A nanobody against a Listeria ImmA/IrrE family metallo-endopeptidase

The target is an ImmA/IrrE family metallo-endopeptidase from Listeria monocytogenes, or possibly one domain of it: MEMSEYIQQQIKKLVNIHETRNPFIIAKEKRILVLKEDLGEVYGYYNRVNRIKMIHLNNRFPEERQLFTCAHELCHALIHHDENTPQLSKQTIVSEWKVEKEANYFATQLLIDESHLEHYIDTIDKIISFYGLPEEMKKYL

The starting binder is a nanobody of 115 residues: EVQLVESGGGLVQAGESLRLSCAASGSIERFNMIGWYRQPPGKQREGVAAIFINSLTSYAESVKGRFAISKANAKNTVYLQMNSLRPEDTAVYYCKVRYAYRDYWGQGTQVTVSS

Folding the sequences together gives this model.
Amino acid sequence: MEMSEYIQQQIKKLVNIHETRNPFIIAKEKRILVLKEDLGEVYGYYNRVNRIKMIHLNNRFPEERQLFTCAHELCHALIHHDENTPQLSKQTIVSEWKVEKEANYFATQLLIDESHLEHYIDTIDKIISFYGLPEEMKKYL
Amino acid sequence: EVQLVESGGGLVQAGESLRLSCAASGSIERFNMIGWYRQPPGKQREGVAAIFINSLTSYAESVKGRFAISKANAKNTVYLQMNSLRPEDTAVYYCKVRYAYRDYWGQGTQVTVSS
Repeated sequence: MEMSEYIQQQIKKLVNIHETRNPFIIAKEKRILVLKEDLGEVYGYYNRVNRIKMIHLNNRFPEERQLFTCAHELCHALIHHDENTPQLSKQTIVSEWKVEKEANYFATQLLIDESHLEHYIDTIDKIISFYGLPEEMKKYL
Repeated sequence: EVQLVESGGGLVQAGESLRLSCAASGSIERFNMIGWYRQPPGKQREGVAAIFINSLTSYAESVKGRFAISKANAKNTVYLQMNSLRPEDTAVYYCKVRYAYRDYWGQGTQVTVSS
């Protein structure tokens, strides 16, 4: 699958360069600002102002949702930076738009490090729970 | 390179408690997952408990309710509190991280639970 191969290559490069899968640390090392604020029902979004890349996270959601959202928006910051990208929300997390599918795949593949294989995690439902991923990410496994 | 050093093992009676520590040479915030594993005598190494970077935890069914994993980021240390120990918990206990695409293991600490 061309999309999955390209995204996996980008993740491999990032993890090798930054020696981490933590999207907050990758963002910091890439000089991407991460701002936490109240965004109502929006999980987060990416924008750029005066060449400064910014990831905006909603501090009203649990840390595992903020972690996933940061990974999702990191894909926009690194791969989709010249494109219009939508705000991530409960409604748009299932978007079939290419950039959103790529960002969901990127986030899921960045956060899954296969450690679950050694902890009796053997179903897709358990993998989602183990990594704190949104339920909608099952289709990317 | 990441170095991991376990401590806190020993010989205890069934029903007693032990607290294991895993000290890391670097920031544990860089690890996506930190796990405790054990190798019982004559058996394969098995996962016991894991803690994710957002503090979500997972446990093997055999230890749920008795063991608790936690971390102290400021000390770069992960803990395993083991309560109500049983003879079948006898094993060498290891901590492990996956950092980039390489696994880093501690040297292990022996836990022996006598009846």

The site combines helices and loops. One stretch of the target, from I11 to E29, is rich in polar and charged residues and faces the nanobody's CDR1 and CDR3 loops. Target L67, F130 and Y131 offer hydrophobic surface to CDR2, with the acidic E63 and E64 alongside. Target D113, E118 and H119 form a polar patch met by CDR3 and framework residue Y37.

Residues are numbered sequentially along each chain, without an antibody numbering scheme. All structures here are computed, so every effect on binding is a prediction rather than a measurement.

If the binder is changed by A50V in CDR2, it is predicted to bind about as strongly as before. Alanine lies against target H119 and F130, and valine meets the same two rings, while binder R30 loses its packing against target T20. The added methyl groups find no new partner, and the starting design is retained.

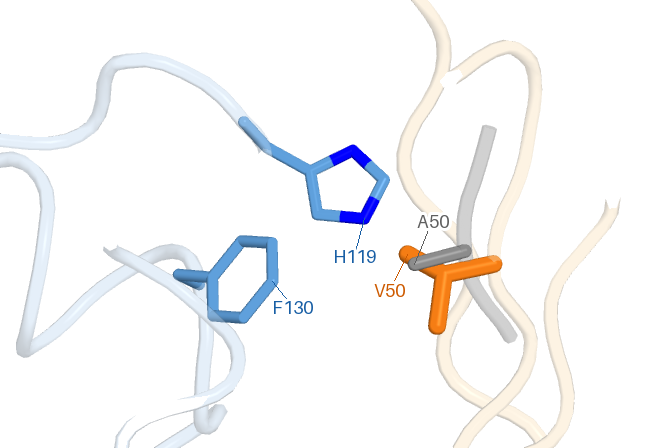
A50V beside target H119 and F130, with the old side chain in gray, the new one in orange and target residues in blue. Dashes in these pictures mark polar contacts in a single prediction; a bond that most other predictions lack is treated as absent in the text.

The next design carries K96Y in CDR3, and its predicted binding is far weaker than that of the starting design. The lysine forms a salt bridge with target E118, whereas the variant cannot be placed reliably on the target. A bulky, neutral ring is probably a poor substitute for that positive charge. K96 stays.

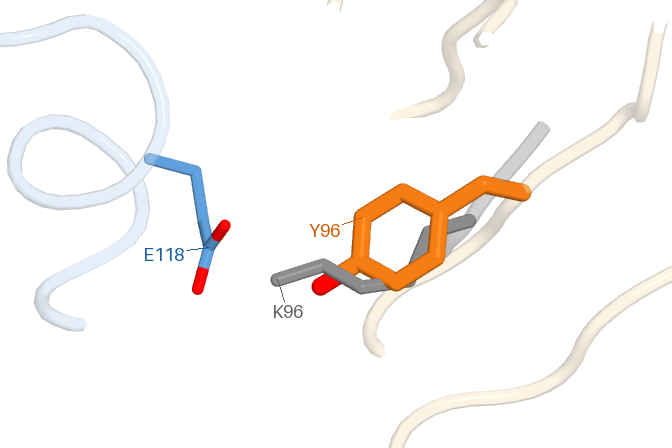
K96Y shown with target E118.

Taken together, R30V, A50T and A100F, one in each CDR, appear in the model to disfavor binding greatly. Binder R30 had hydrogen-bonded to the backbone of target H18, rested against T20 and I25, and paired with target E29. Binder A50 lay on target H119 and F130, and A100 only grazed target V15 and R21. The variant has no dependable bound structure, and this design alone cannot apportion the blame. It is set aside.

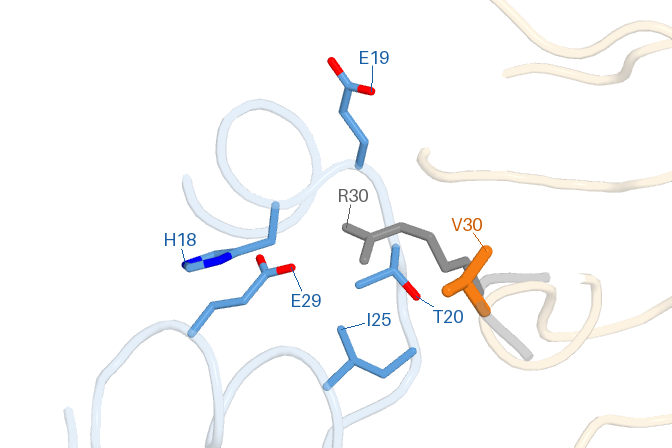
R30V, with the variant laid onto the earlier design's pose, near target H18, E19, T20, I25 and E29.

The design combining E29K in CDR1 with L56I and S58T in CDR2 is expected to bind more tightly than the starting design. Binder position 29 keeps its backbone hydrogen bond to target N22 despite the charge reversal. Where L56 only skimmed the surface, I56 settles against target F130, and T58 extends serine's contact with F130 to target H119 and I121. Fuller packing by these branched side chains may explain the gain, although no single change can be credited. All three are carried forward.

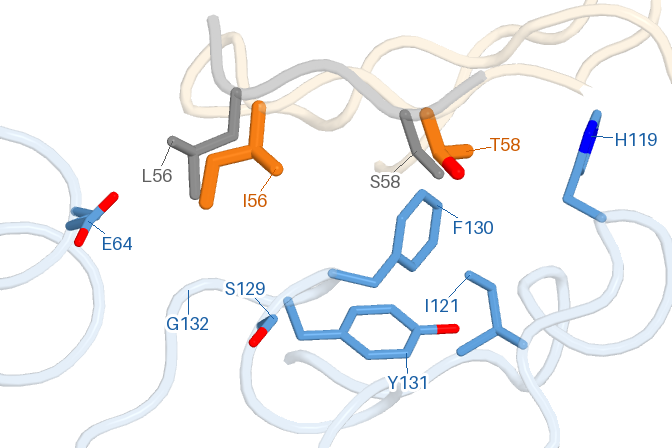
L56I and S58T among target E64, H119, I121, S129, F130, Y131 and G132.

For Y101D in CDR3, the computed verdict is a large loss against the best design so far. The tyrosine covers target K12 and V15. Aspartate gives up that packing for a salt bridge with target R21, and binder N54 gains a hydrogen bond to the backbone of target Y131. These polar contacts apparently cannot repay the loss of the ring, perhaps because an exposed ion pair must compete with water. Y101 is kept.

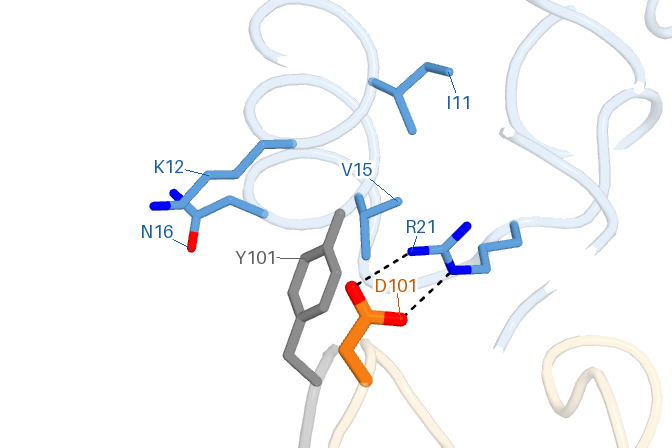
Y101D with target I11, K12, V15, N16 and R21.

The predicted effect of T58I on affinity is strongly detrimental. Isoleucine touches target H119, I121 and F130 just as threonine does, though binder I53 loses contact with target N22. The site may prefer a smaller side chain bearing a hydroxyl, but the contacts do not explain so large a loss. Threonine remains.

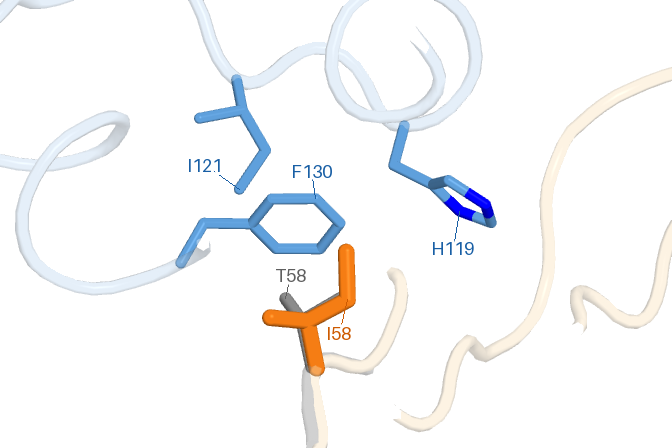
T58I beside target H119, I121 and F130.

If CDR2 is changed by I53Y, the binder is predicted to hold the target far less strongly. Isoleucine fits against target N22 and L67, and with tyrosine no trustworthy placement emerges. The long, rigid ring may be too large for the space that a compact aliphatic group fills. The change is dropped.

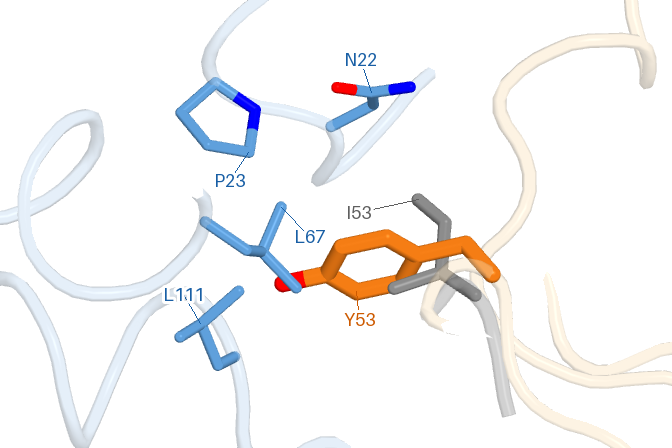
I53Y, with the variant laid onto the earlier design's pose, near target N22, P23, L67 and L111.

The next design carries G35E in CDR1, and its modelled binding is much weaker than that of the best design so far. Glycine makes only glancing contact with target H119, and the variant's position on the target is uncertain. Glutamate plausibly crowds this spot while bringing negative charge near target E118. Glycine stays.

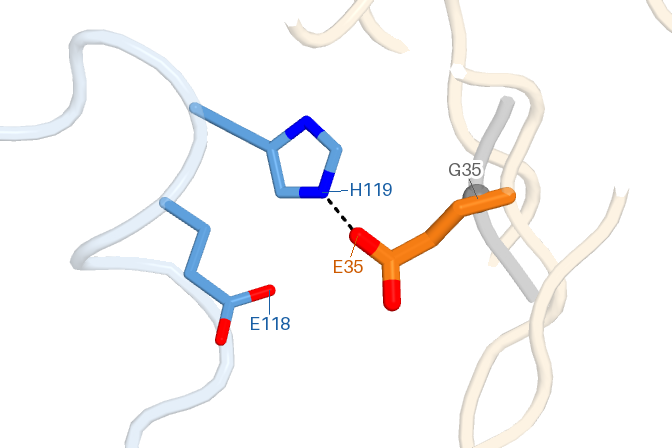
G35E with target E118 and H119.

As a group, G35R, K96R and R98D appear to disfavor predicted binding heavily, and they leave no convincing model of the complex. Beforehand, binder G35 sits at the edge of target H119, K96 and R98 both pair with target E118, and R98 also hydrogen-bonds to the backbone of target D113. Aspartate would turn attraction into repulsion, and arginine at 35 would add considerable bulk, but their effects cannot be separated. None of the three is adopted.

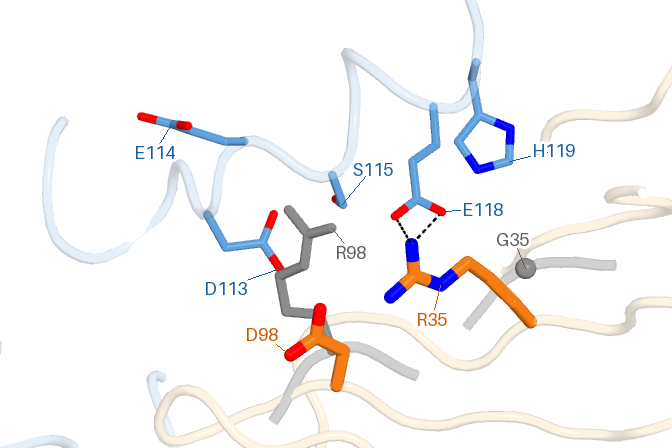
R98D and G35R with target D113, E114, S115, E118 and H119.

The Y99K design, changed in CDR3, is expected to bind more tightly than the best design so far. Tyrosine lies against target E19 and hydrogen-bonds to both its side chain and its backbone. Lysine preserves the packing and exchanges those bonds for a salt bridge. A flexible cation seems the better match for this glutamate, and K99 is carried forward.

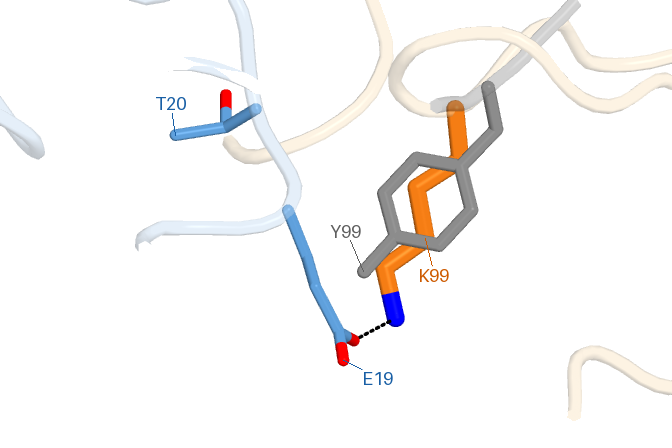
Y99K beside target E19 and T20.

For T58K, the computed verdict is a loss. In the best design so far, T58 rests on target F130, and lysine does too. Elsewhere, however, binder Y37 stops packing against target E118 and H119, and binder A50 parts from H119. The long, charged side chain may loosen the neighboring fit, so threonine is retained.

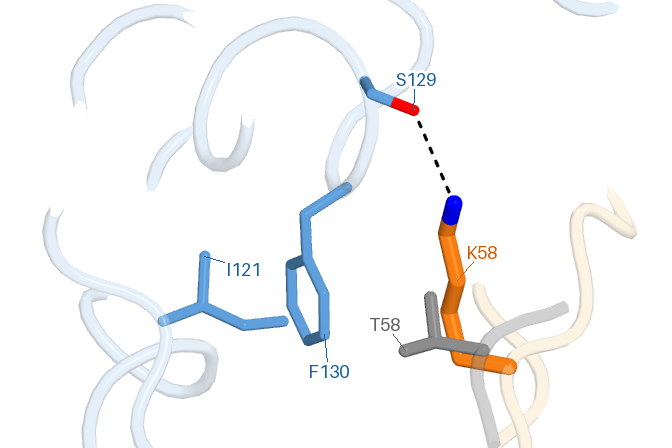
T58K with target I121, S129 and F130.

The predicted effect of A50T alone on affinity is beneficial. Alanine at this stage contacts only target H119, while threonine reaches F130 as well. Binder F52 gains contact with target L111 and binder N54 with target E63, although Y37 loses its packing on target E118. Size alone is an unlikely explanation, since the similarly shaped valine touched the same rings without benefit. The hydroxyl or the intervening changes may matter, but no hydrogen bond from T50 to the target is seen. T50 joins the best design so far.

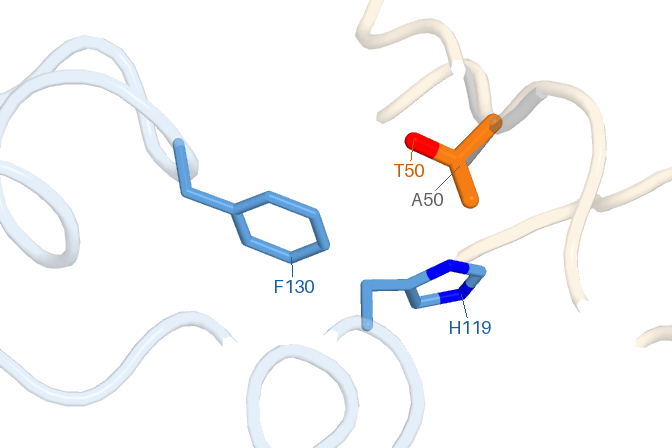
A50T beside target H119 and F130.

If this binder is changed by R30V alone, it is predicted to bind less strongly. Valine keeps the hydrogen bond from its own backbone to target T20 and still touches I25. It loses the packing on T20, the bond to the backbone of target H18 and the salt bridge with target E29. Arginine's reach and charged tip thus seem useful, and their absence may have contributed to the earlier loss with A50T and A100F. R30 stays.

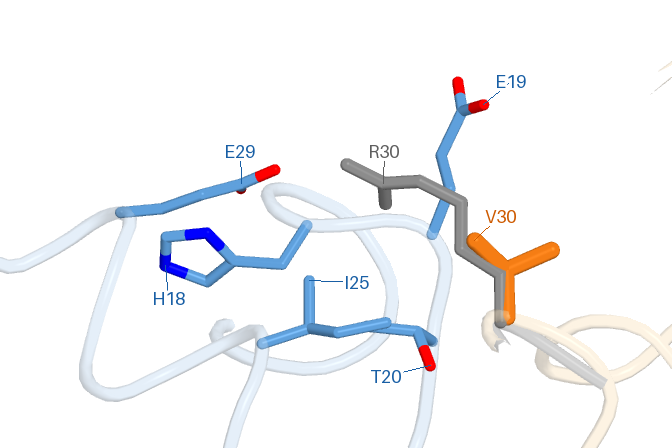
R30V with target H18, E19, T20, I25 and E29.

The next design carries N54P in CDR2, and its computed binding is weaker than that of the best design so far. Proline still meets target E63 and L67 but loses E64 and the hydrogen bond to the backbone of target Y131. Binder N32 also trades packing on target D113 for a bond to the backbone of target R21. Proline cannot donate a hydrogen bond and restricts loop shape, and either property could account for the loss. Asparagine is kept.

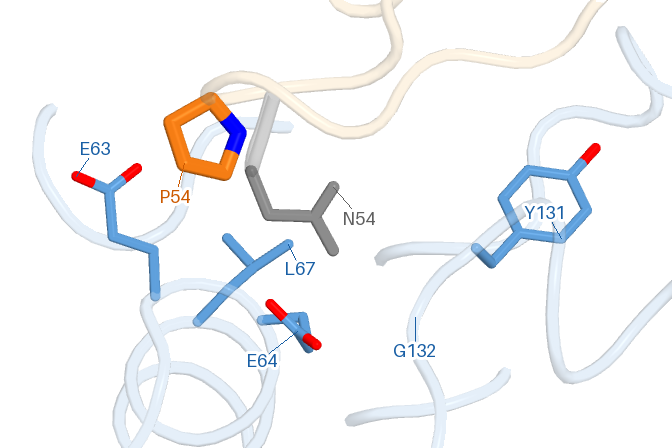
N54P among target E63, E64, L67, Y131 and G132.

Taken together, N54E, I56L and R98Y appear in the model to disfavor binding severely, with no reliable bound arrangement. Binder N54 and I56 had both touched target E64, while R98 had hydrogen-bonded to target S115 and the D113 backbone and paired with E118. Placing glutamate beside target E63 and E64 and removing a cation from the other acidic patch are both plausible causes, though neither is tested alone. The changes are discarded.

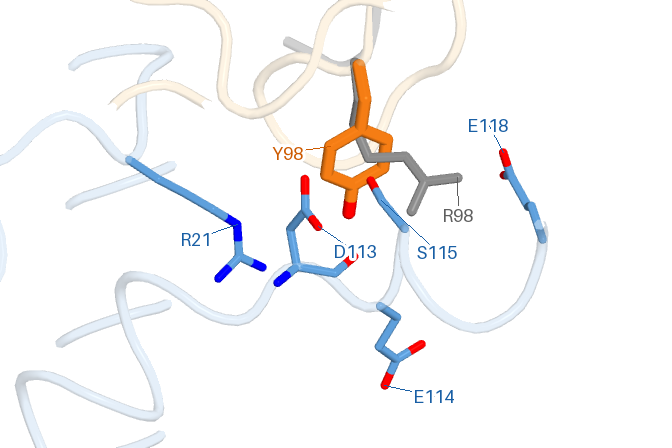
R98Y, with the variant laid onto the earlier design's pose, near target R21, D113, E114, S115 and E118.

The best design overall carries E29K, A50T, L56I, S58T and Y99K. It is predicted to bind far better than the starting design, and its interface is modelled with confidence.

Its sequence is: EVQLVESGGGLVQAGESLRLSCAASGSIKRFNMIGWYRQPPGKQREGVATIFINSITTYAESVKGRFAISKANAKNTVYLQMNSLRPEDTAVYYCKVRKAYRDYWGQGTQVTVSS

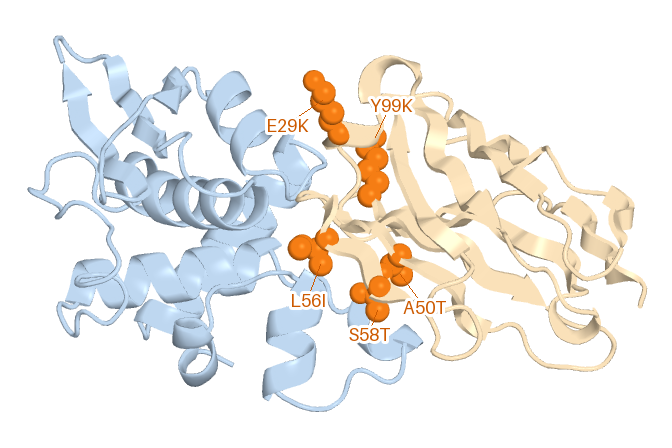
The whole final complex, with the target in pale blue, the binder in pale orange and side chains that differ from the start as orange spheres.

Against this target, the predictions favor long, positive side chains opposite three glutamates: binder R30 at target E29, K96 and R98 at target E118, and K99 at target E19. Hydrogen bonds accompany these pairs, from binder Y37 to target E118 and H119 and from binder N54 to the backbone of target Y131. Around target H119 and F130, compact threonines at binder positions 50 and 58 fare best, although T58 was gained only together with K29 and I56. Binder M33, F52 and the aliphatic I53 cover the hydrophobic surface formed by target L67, F130 and Y131, and the ring of binder Y101 suits target V15.

The predictions argue against removing the cations at binder positions 30 and 96, introducing acids at 35 or 101, enlarging the side chains at 53 or 58, and placing proline at 54. A new salt bridge is favored where it preserves the existing packing, as at binder position 99, and disfavored where it replaces that packing, as at 101.